# Editing a minibinder against a glutaredoxin-like protein

The target is a glutaredoxin-like protein from Euteleostomi, possibly a single domain of it.

Target sequence: PTLFSKDPCPLCDEAKEQLEPLRHRFVLQQVDISLPQNAVWRQRYALDIPVFHLNGRFVMKHRVDLQLLDSLLRDEQGTGGQEDN

Starting binder: SAKDKIIDLLRRVVQLLFRAEEMDEKSPAAKKTRKAIWKIFQRAMRIIRKNFGNEAEKYYKEFKKALKKKDYDAAIDVLYNIASIILA

Modelled complex:
């Protein structure tokens, strides 16, 4: 997953804390939207960070939905097509 | 809703800040853009005060200061902090 963030960003700090139960299941890539090379992301997400992408696709913003993230990580690991119910 | 209206106004300010950042800061176009930024920001703050009290008031001065310095990154950061209060 990719986290679009900046410093300082209290909601981004909270989101990182909320991710902690699942942090062992992925490598978190962080994009600092304040850097000049990330200006396209800053223009798109300046008021929406923290923003989460998985496999290049938007998943959630502002708050972490652990249930959604857990489900998506299971799908990425090839178990999503065999989920019960 | 008041929250949706505030966020829309703040998004417009962000877009204008990016526009101003791309201009020659001494140009008439940049000056006009900064005036529009200030007017829209004041409109957003009036709605915030009416609906959410004075919690964001410290950011009013911070935004004004950043805009006077033409520090558009700082101005955007202030808008994010205001949005965080509104979305909390």
């Amino acid at each position: 997953p990719t986290l679009f963030s900046k410093d300082p960003c209290p909601l981004c700090d909270e989101a990182k804390e909320q991710l902690e139960p699942l942090r062992h299941r992925f490598v978190l890539q962080q994009v600092d939207i304040s850097l000049p090379q990330n200006a396209v992301w800053r223009q798109r997400y300046a008021l929406d960070i923290p923003v989460f992408h998985l496999n290049g696709r938007f998943v959630m913003k502002h708050r972490v939905d652990l249930q959604l993230l857990d489900s998506l990580l299971r799908d990425e690991q090839g178990t999503g097509g065999q989920e019960d119910n | 809703s008041a929250k949706d209206k505030i966020i829309d106004l703040l998004r417009r300010v962000v877009q204008l800040l990016f526009r101003a950042e791309e201009m020659d800061e001494k140009s008439p176009a940049a000056k006009k853009t900064r005036k529009a930024i200030w007017k829209i920001f004041q409109r957003a703050m009036r709605i915030i005060r009416k609906n959410f009290g004075n919690e964001a008031e410290k950011y009013y001065k911070e935004f004004k200061k950043a805009l006077k310095k033409k520090d558009y990154d700082a101005a955007i950061d202030v808008l994010y902090n205001i949005a965080s209060i509104i979305l909390a």

Every structure and every change in binding described here is computed, not measured.

## Trial 1: Leu79Ile

Leu79, in the binder's fourth helix, only grazes the target's Leu47. The Leu79Ile variant is predicted to bind less strongly than the running best, here the starting design, and is dropped. It cannot be placed reliably on the target. Isoleucine branches closer to the backbone than leucine, which may suit this helical position less well.

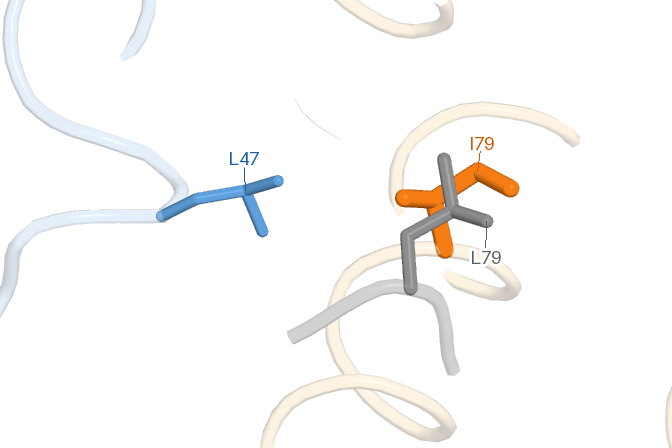
Leu79Ile near the target's Leu47, with the old side chain gray, the new one orange and target residues blue. Only one of the repeated predictions is pictured each time, with dashes for its possible hydrogen bonds; the text goes by what most predictions agree on, which may be fewer bonds.

## Trial 2: Leu10Ile/Ile76Pro/Tyr80Leu

Leu10, in the binder's first helix, brushes the target's Leu47, and Ile76, in the fourth, brushes Ala46. Nearby, binder Tyr80 lies against the target's Lys6, Cys9, Leu47 and Ile49 and hydrogen-bonds to the Ile49 backbone.

On this prediction, the edits would make binding weaker, so none is kept. The pose is uncertain. Proline, which disrupts helical hydrogen bonding, is a natural suspect, although its effect is not isolated.

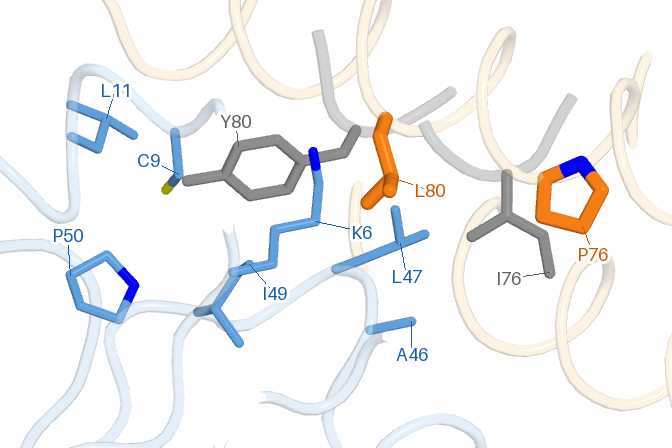
Tyr80Leu and Ile76Pro, with target residues including Lys6, Ala46, Leu47 and Ile49.

## Trial 3: Ser84Arg

Ser84, in the binder's fourth helix, makes slight contact with the target's Leu11. Engineered into the running best, Ser84Arg roughly preserves predicted binding and is not adopted. The longer side chain rests against Leu11 but forms no salt bridge, and the extra contact apparently adds little.

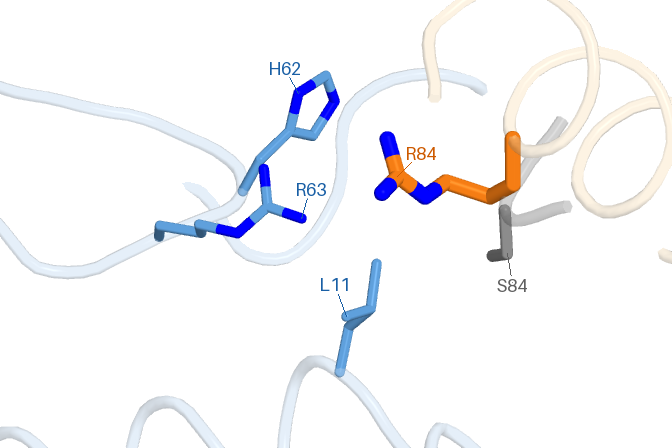
Ser84Arg beside the target's Leu11, His62 and Arg63.

## Trial 4: Arg11Tyr/Ile76Leu/Leu79Ala

Binder Arg11, in the first helix, lies against the target's Leu47 and forms a salt bridge with Asp48, close to the like charge of Lys61. Binder Ile76 and Leu79 lightly touch Ala46 and Leu47, respectively.

The modelled complex with this variant holds less tightly than the running best, which stays. No dependable pose emerges. Tyrosine cannot replace the charge pairing with Asp48, but the two other edits could also contribute.

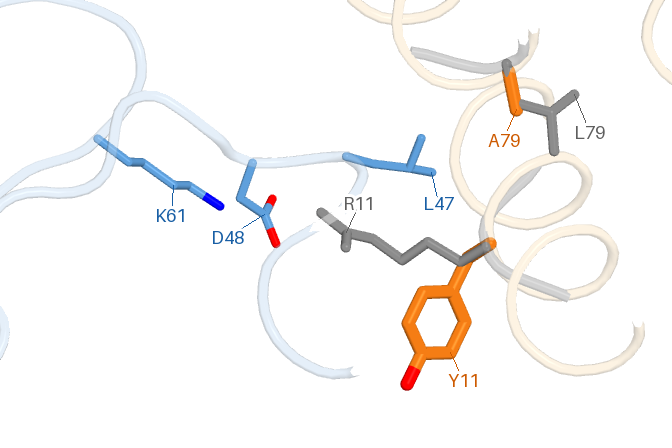
Arg11Tyr and Leu79Ala, laid onto the earlier design's pose, with the target's Leu47, Asp48 and Lys61.

## Trial 5: Ile7Asp/Arg12Lys/Ala88Ser

Ile7 and Arg12 sit in the binder's first helix and Ala88 at its C-terminal tip, and none has a steady target contact. It seems from the prediction that this variant binds far more strongly than the running best, which it replaces.

Ser88 now meets the target's His62, while Asp7 and Lys12 still have no steady partner. That small addition hardly explains so large a gain, and no edit can be credited individually.

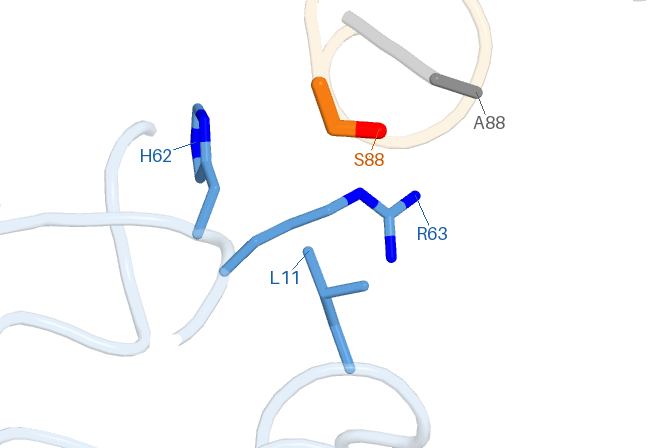
Ala88Ser, with the old binder laid onto the new pose, near the target's Leu11, His62 and Arg63.

## Trial 6: Ile76Arg/Leu87Glu/Ser88Ala

Binder Ile76 skims the target's Arg42 and Ala46. At the binder's C-terminal end, Leu87 grazes the target's His62 and Ser88 rests against it.

These edits would make predicted binding much weaker, and they are discarded. The binder's placement becomes unreliable. Arg76 might repel the target's Arg42, though the edits near His62 could matter as well.

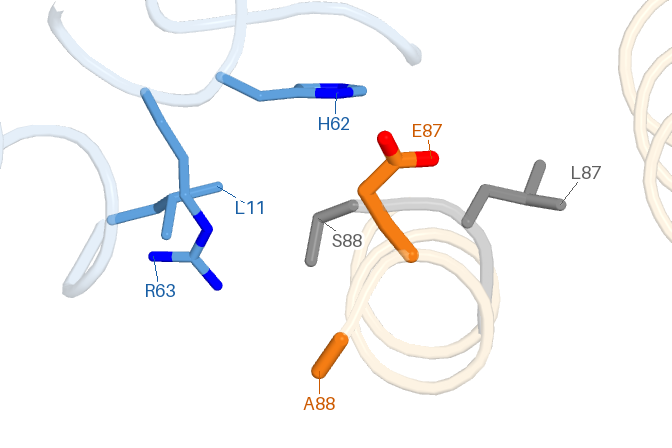
Leu87Glu and Ser88Ala, laid onto the earlier design's pose, with the target's Leu11, His62 and Arg63.

## Trial 7: Ser88Asn

The binder's terminal Ser88 contacts the target's His62. Introduced into the running best, Ser88Asn loosens predicted binding, so serine stays.

Asn88 keeps the contact and adds a hydrogen bond to His62, but binder Ala83 loses touch with the target's Leu47. A polar bond at the edge may not repay the loss of nonpolar packing nearer the center.

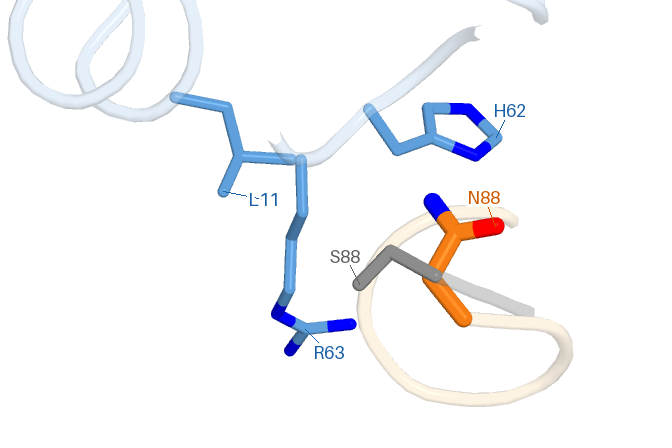
Ser88Asn with the target's Leu11, His62 and Arg63.

## Trial 8: Tyr80Gln

Binder Tyr80 spans the target's Lys6, Cys9, Leu47 and Ile49, with a hydrogen bond to the Ile49 backbone. The Tyr80Gln complex is computed to hold about as tightly as the running best, which is retained.

Gln80 touches Lys6 and Ala46 and bonds to the Ala46 backbone instead, while binder Arg11 gains contact with Leu47. These replacements may offset the lost ring, suggesting that the position need not be aromatic.

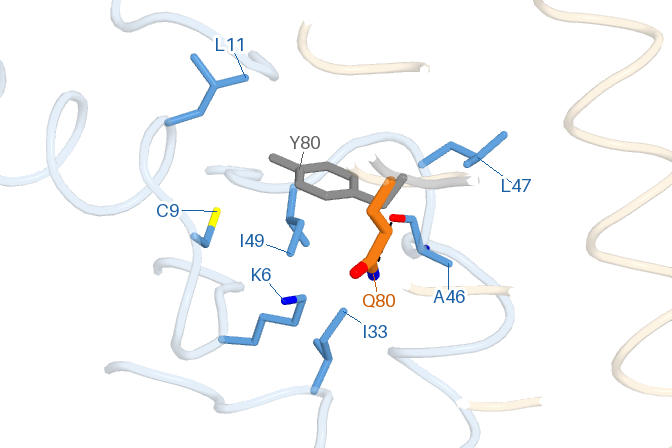
Tyr80Gln among target residues including Lys6, Ala46, Leu47 and Ile49.

## Trial 9: Leu10Phe/Ile76Arg/Leu79Ala

Binder Leu10 and Leu79 both brush the target's Leu47, and binder Ile76 brushes Arg42 and Ala46. This variant appears, by prediction, to bind far less strongly than the running best and is set aside.

Its pose is too uncertain to interpret. Since the original residues hardly touch the target, adding bulk, adding charge and removing bulk may instead disturb the packing between the binder's own helices.

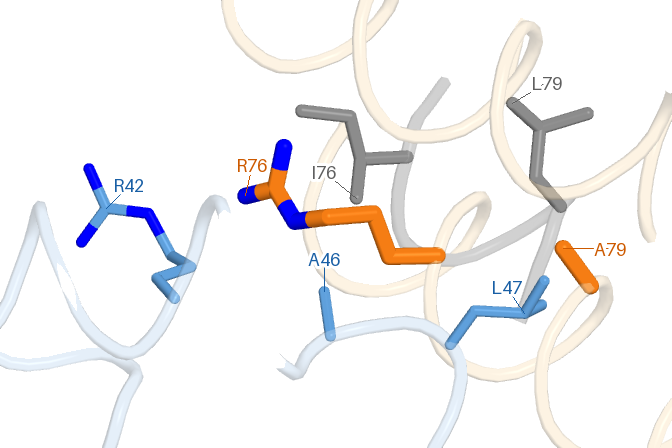
Ile76Arg and Leu79Ala near the target's Arg42, Ala46 and Leu47.

## Trial 10: Glu21Leu

Glu21, in the binder's first helix, pairs with the target's Arg42 in the starting design but has no steady partner in the running best. On this prediction, Glu21Leu would make binding much stronger, and the variant becomes the running best.

Leu21 makes no steady target contact either, although binder Asp73 gains a hydrogen bond with Arg42 involving the backbone. The effect is probably indirect, perhaps through leucine's preference for helices; the contacts leave its size unexplained.

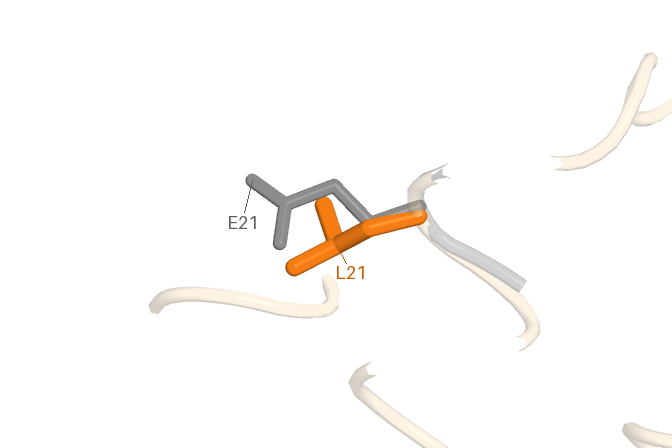
Glu21Leu, with no target residue close enough to be drawn.

## Trial 11: Tyr80Gln/Ser84Arg/Ile85Glu

All these edits lie in the binder's fourth helix. Tyr80 covers the target's Lys6, Cys9, Leu47 and Ile49 and bonds to the Ile49 backbone, Ser84 grazes the target's Leu11, and Ile85 has no steady contact. Engineered into the running best, the edits tighten predicted binding and are all carried forward.

The pose shifts. Gln80 hydrogen-bonds to the Ala46 backbone and lies against Leu47 and Ile49. Arg84 reaches the target's Leu11, His62 and Arg63 and forms a salt bridge with Glu14. Glu85 pairs with Arg63, perhaps easing that residue's repulsion of Arg84.

Elsewhere, binder Leu10 and Arg11 gain contact with Leu47, and binder Val14 moves from Leu47 to Ala46. Binder Phe18 leaves Gln43, and Asp73 loses its bond with Arg42. Tyr80Gln and Ser84Arg each change little alone in earlier designs, so the gain may depend on the combination and the new pose.

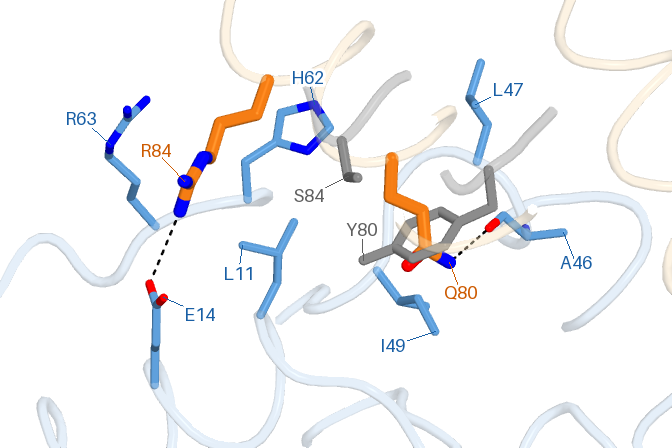
Tyr80Gln and Ser84Arg with target residues including Leu11, Glu14, Ala46, Leu47 and Arg63.

## Trial 12: Ala83Tyr

Ala83, in the binder's fourth helix, sits against the target's Leu47. The predicted Ala83Tyr complex holds far less tightly than the running best, so alanine remains.

Tyr83 contacts Leu47, Asp48 and His62 and hydrogen-bonds to Asp48 and Lys61. However, binder Leu10 loses Leu47 and binder Asn81 loses the target's Leu11. The large ring probably wedges the surfaces apart, costing more than its new bonds supply.

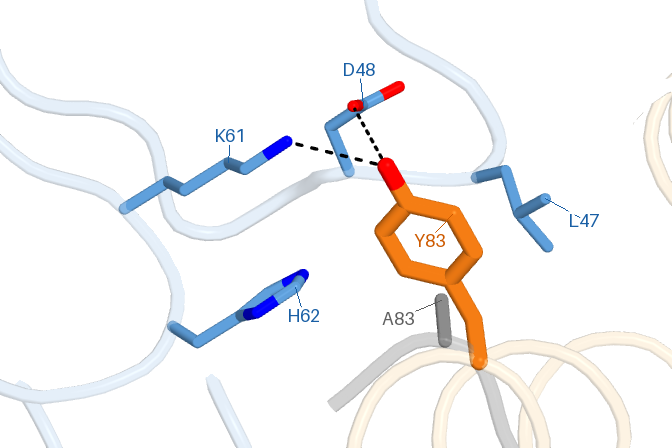
Ala83Tyr with the target's Leu47, Asp48, Lys61 and His62.

## Trial 13: Leu79Val/Gln80Asn/Ala83Met

Binder Leu79 grazes the target's Leu47 and Ala83 rests on it, while Gln80 contacts Leu47 and Ile49 and bonds to the Ala46 backbone. The model suggests that this variant binds far less strongly than the running best, and it is dropped.

It has no trustworthy pose. Branching at position 79 and bulk at 83 echo earlier losses, and the shorter Asn80 may not reach Ala46, but their effects cannot be separated.

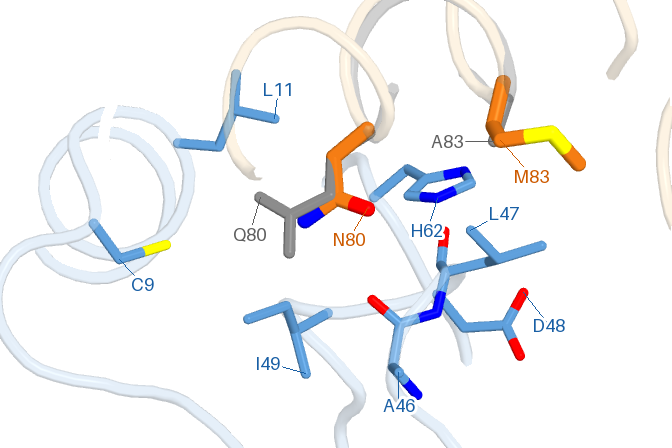
Gln80Asn and Ala83Met near target residues including Ala46, Leu47 and Ile49.

## Trial 14: Arg11Tyr/Phe18Tyr/Ala83Leu

Binder Arg11 touches the target's Leu47 and pairs with Asp48 near Lys61, and Ala83 also meets Leu47. Phe18, in the binder's first helix, nestles among the target's Lys6, Ser34, Arg42 and Ala46.

The edits would make binding much weaker on this prediction, and none is kept. The docking is uncertain. Losing the salt bridge, adding a hydroxyl in a snug site and crowding position 83 are all plausible causes.

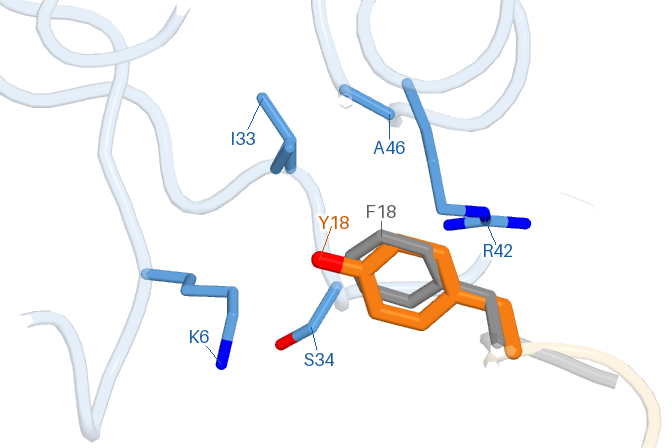
Phe18Tyr, laid onto the earlier design's pose, with the target's Lys6, Ile33, Ser34, Arg42 and Ala46.

## Trial 15: Gln15Glu/Leu79Phe/Glu85Leu

Gln15, in the binder's first helix, hydrogen-bonds to the backbone of the target's Arg42 and touches Gln43. Binder Leu79 skims Leu47, and Glu85 pairs with Arg63.

Built into the running best, these edits greatly loosen predicted binding and are rejected. No pose is well supported. Glutamate lacks glutamine's hydrogen-bond donor, leucine cannot pair with Arg63, and phenylalanine may crowd position 79; any of these could contribute.

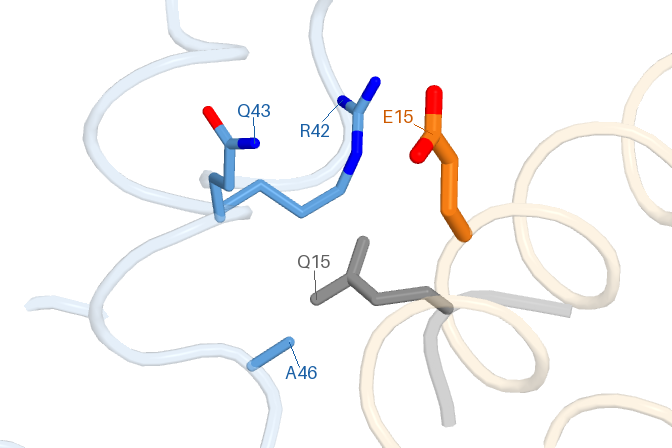
Gln15Glu beside the target's Arg42, Gln43 and Ala46.

## Trial 16: Val14Ile/Gln15Arg/Gln80Leu

Binder Val14 rests on the target's Ala46. Binder Gln15 bonds to the Arg42 backbone and touches Gln43, while Gln80 bonds to the Ala46 backbone and touches Leu47 and Ile49. The variant's modelled complex holds about as tightly as the running best, which stays in place.

Both hydrogen bonds disappear, and Arg15 only brushes Gln43. However, Ile14 reaches Leu47 as well as Ala46, Leu80 keeps Leu47 and Ile49, and binder Phe18 gains the target's Ile33. Added nonpolar contact may compensate for the lost bonds.

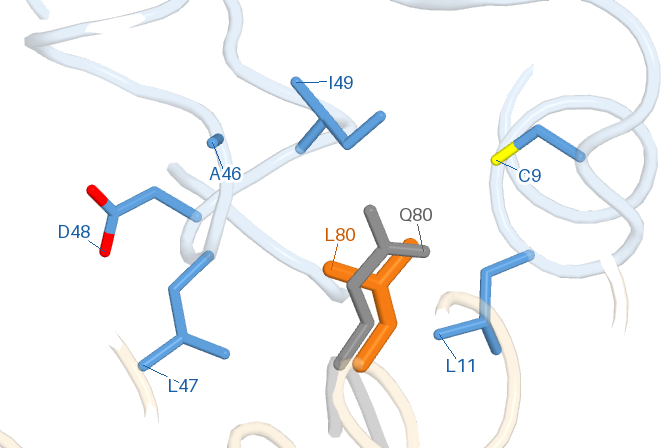
Gln80Leu among target residues including Ala46, Leu47 and Ile49.

## Trial 17: Glu85Asn

Binder Glu85 forms a salt bridge with the target's Arg63. It seems that the Glu85Asn variant binds about as strongly as the running best in the prediction, and glutamate is retained. Asn85 hydrogen-bonds to the same arginine, suggesting that a neutral polar partner can suffice.

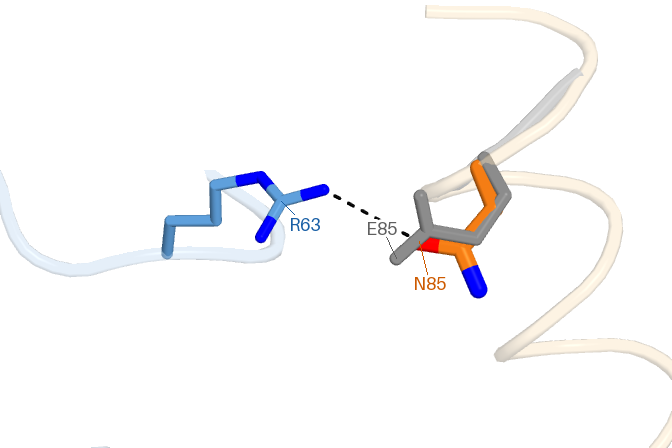
Glu85Asn beside the target's Arg63.

## Trial 18: Leu79Glu/Arg84Ile/Glu85Gln

Binder Leu79 grazes the target's Leu47. Arg84 lies against the target's Leu11, His62 and Arg63 and pairs with Glu14, while Glu85 pairs with Arg63. On this prediction, the edits would make binding much weaker, and they are not kept.

Glu79 still only grazes Leu47. Ile84 keeps Leu11 and His62 but cannot pair with Glu14, and Gln85 has no steady partner. Binder Gln80 loses its Ala46 bond and Ile49 contact, and Asn81 loses Leu11.

The first helix gains contacts, Val14 with Leu47, Phe18 with Ile33 and a Glu22 salt bridge with Arg42, but these apparently cannot make up for the fourth helix's losses.

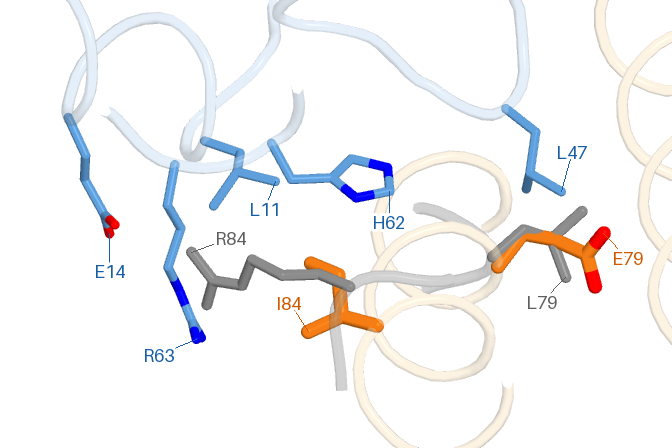
Arg84Ile and Leu79Glu with the target's Leu11, Glu14, Leu47, His62 and Arg63.

## The final design

The overall best comes from trial 11 and carries Ile7Asp/Arg12Lys/Glu21Leu/Tyr80Gln/Ser84Arg/Ile85Glu/Ala88Ser. It is predicted to bind far more strongly than the starting design, with a confidently modelled interface.

Final binder: SAKDKIDDLLRKVVQLLFRALEMDEKSPAAKKTRKAIWKIFQRAMRIIRKNFGNEAEKYYKEFKKALKKKDYDAAIDVLQNIAREILS

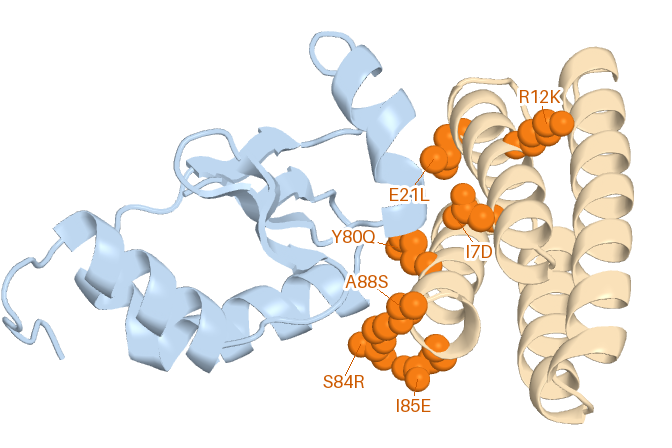
The final complex, with the target pale blue, the binder pale orange and side chains that differ from the start as orange spheres.

## What this target wants from a binder

The predictions favor close packing around the target's Ala46 and Leu47, supplied by binder Leu10, Arg11, Val14, Gln80 and a small Ala83. Position 80 accepts tyrosine, glutamine or leucine in suitable surroundings. Beside this patch, binder Phe18 fills the site among the target's Lys6, Ser34, Arg42 and Ala46, and binder Ile76 also meets Lys6.

Around the rim, the favored design matches charges: binder Arg11 with the target's Asp48, Asp73 with Lys6, Arg84 with Glu14, and Glu85 with Arg63. Asparagine serves about equally at 85, while the other pairs are not tested by removing them singly. Leucine is preferred to glutamate at binder position 21, despite making no steady target contact.

The predictions argue against bulk at position 83 and against replacing Leu79, since every such variant fares worse, although most carry other edits too. The same caution applies to proline or arginine at 76 and tyrosine at 11. They also disfavor gaining a hydrogen bond at the expense of packing against the target's Leu47.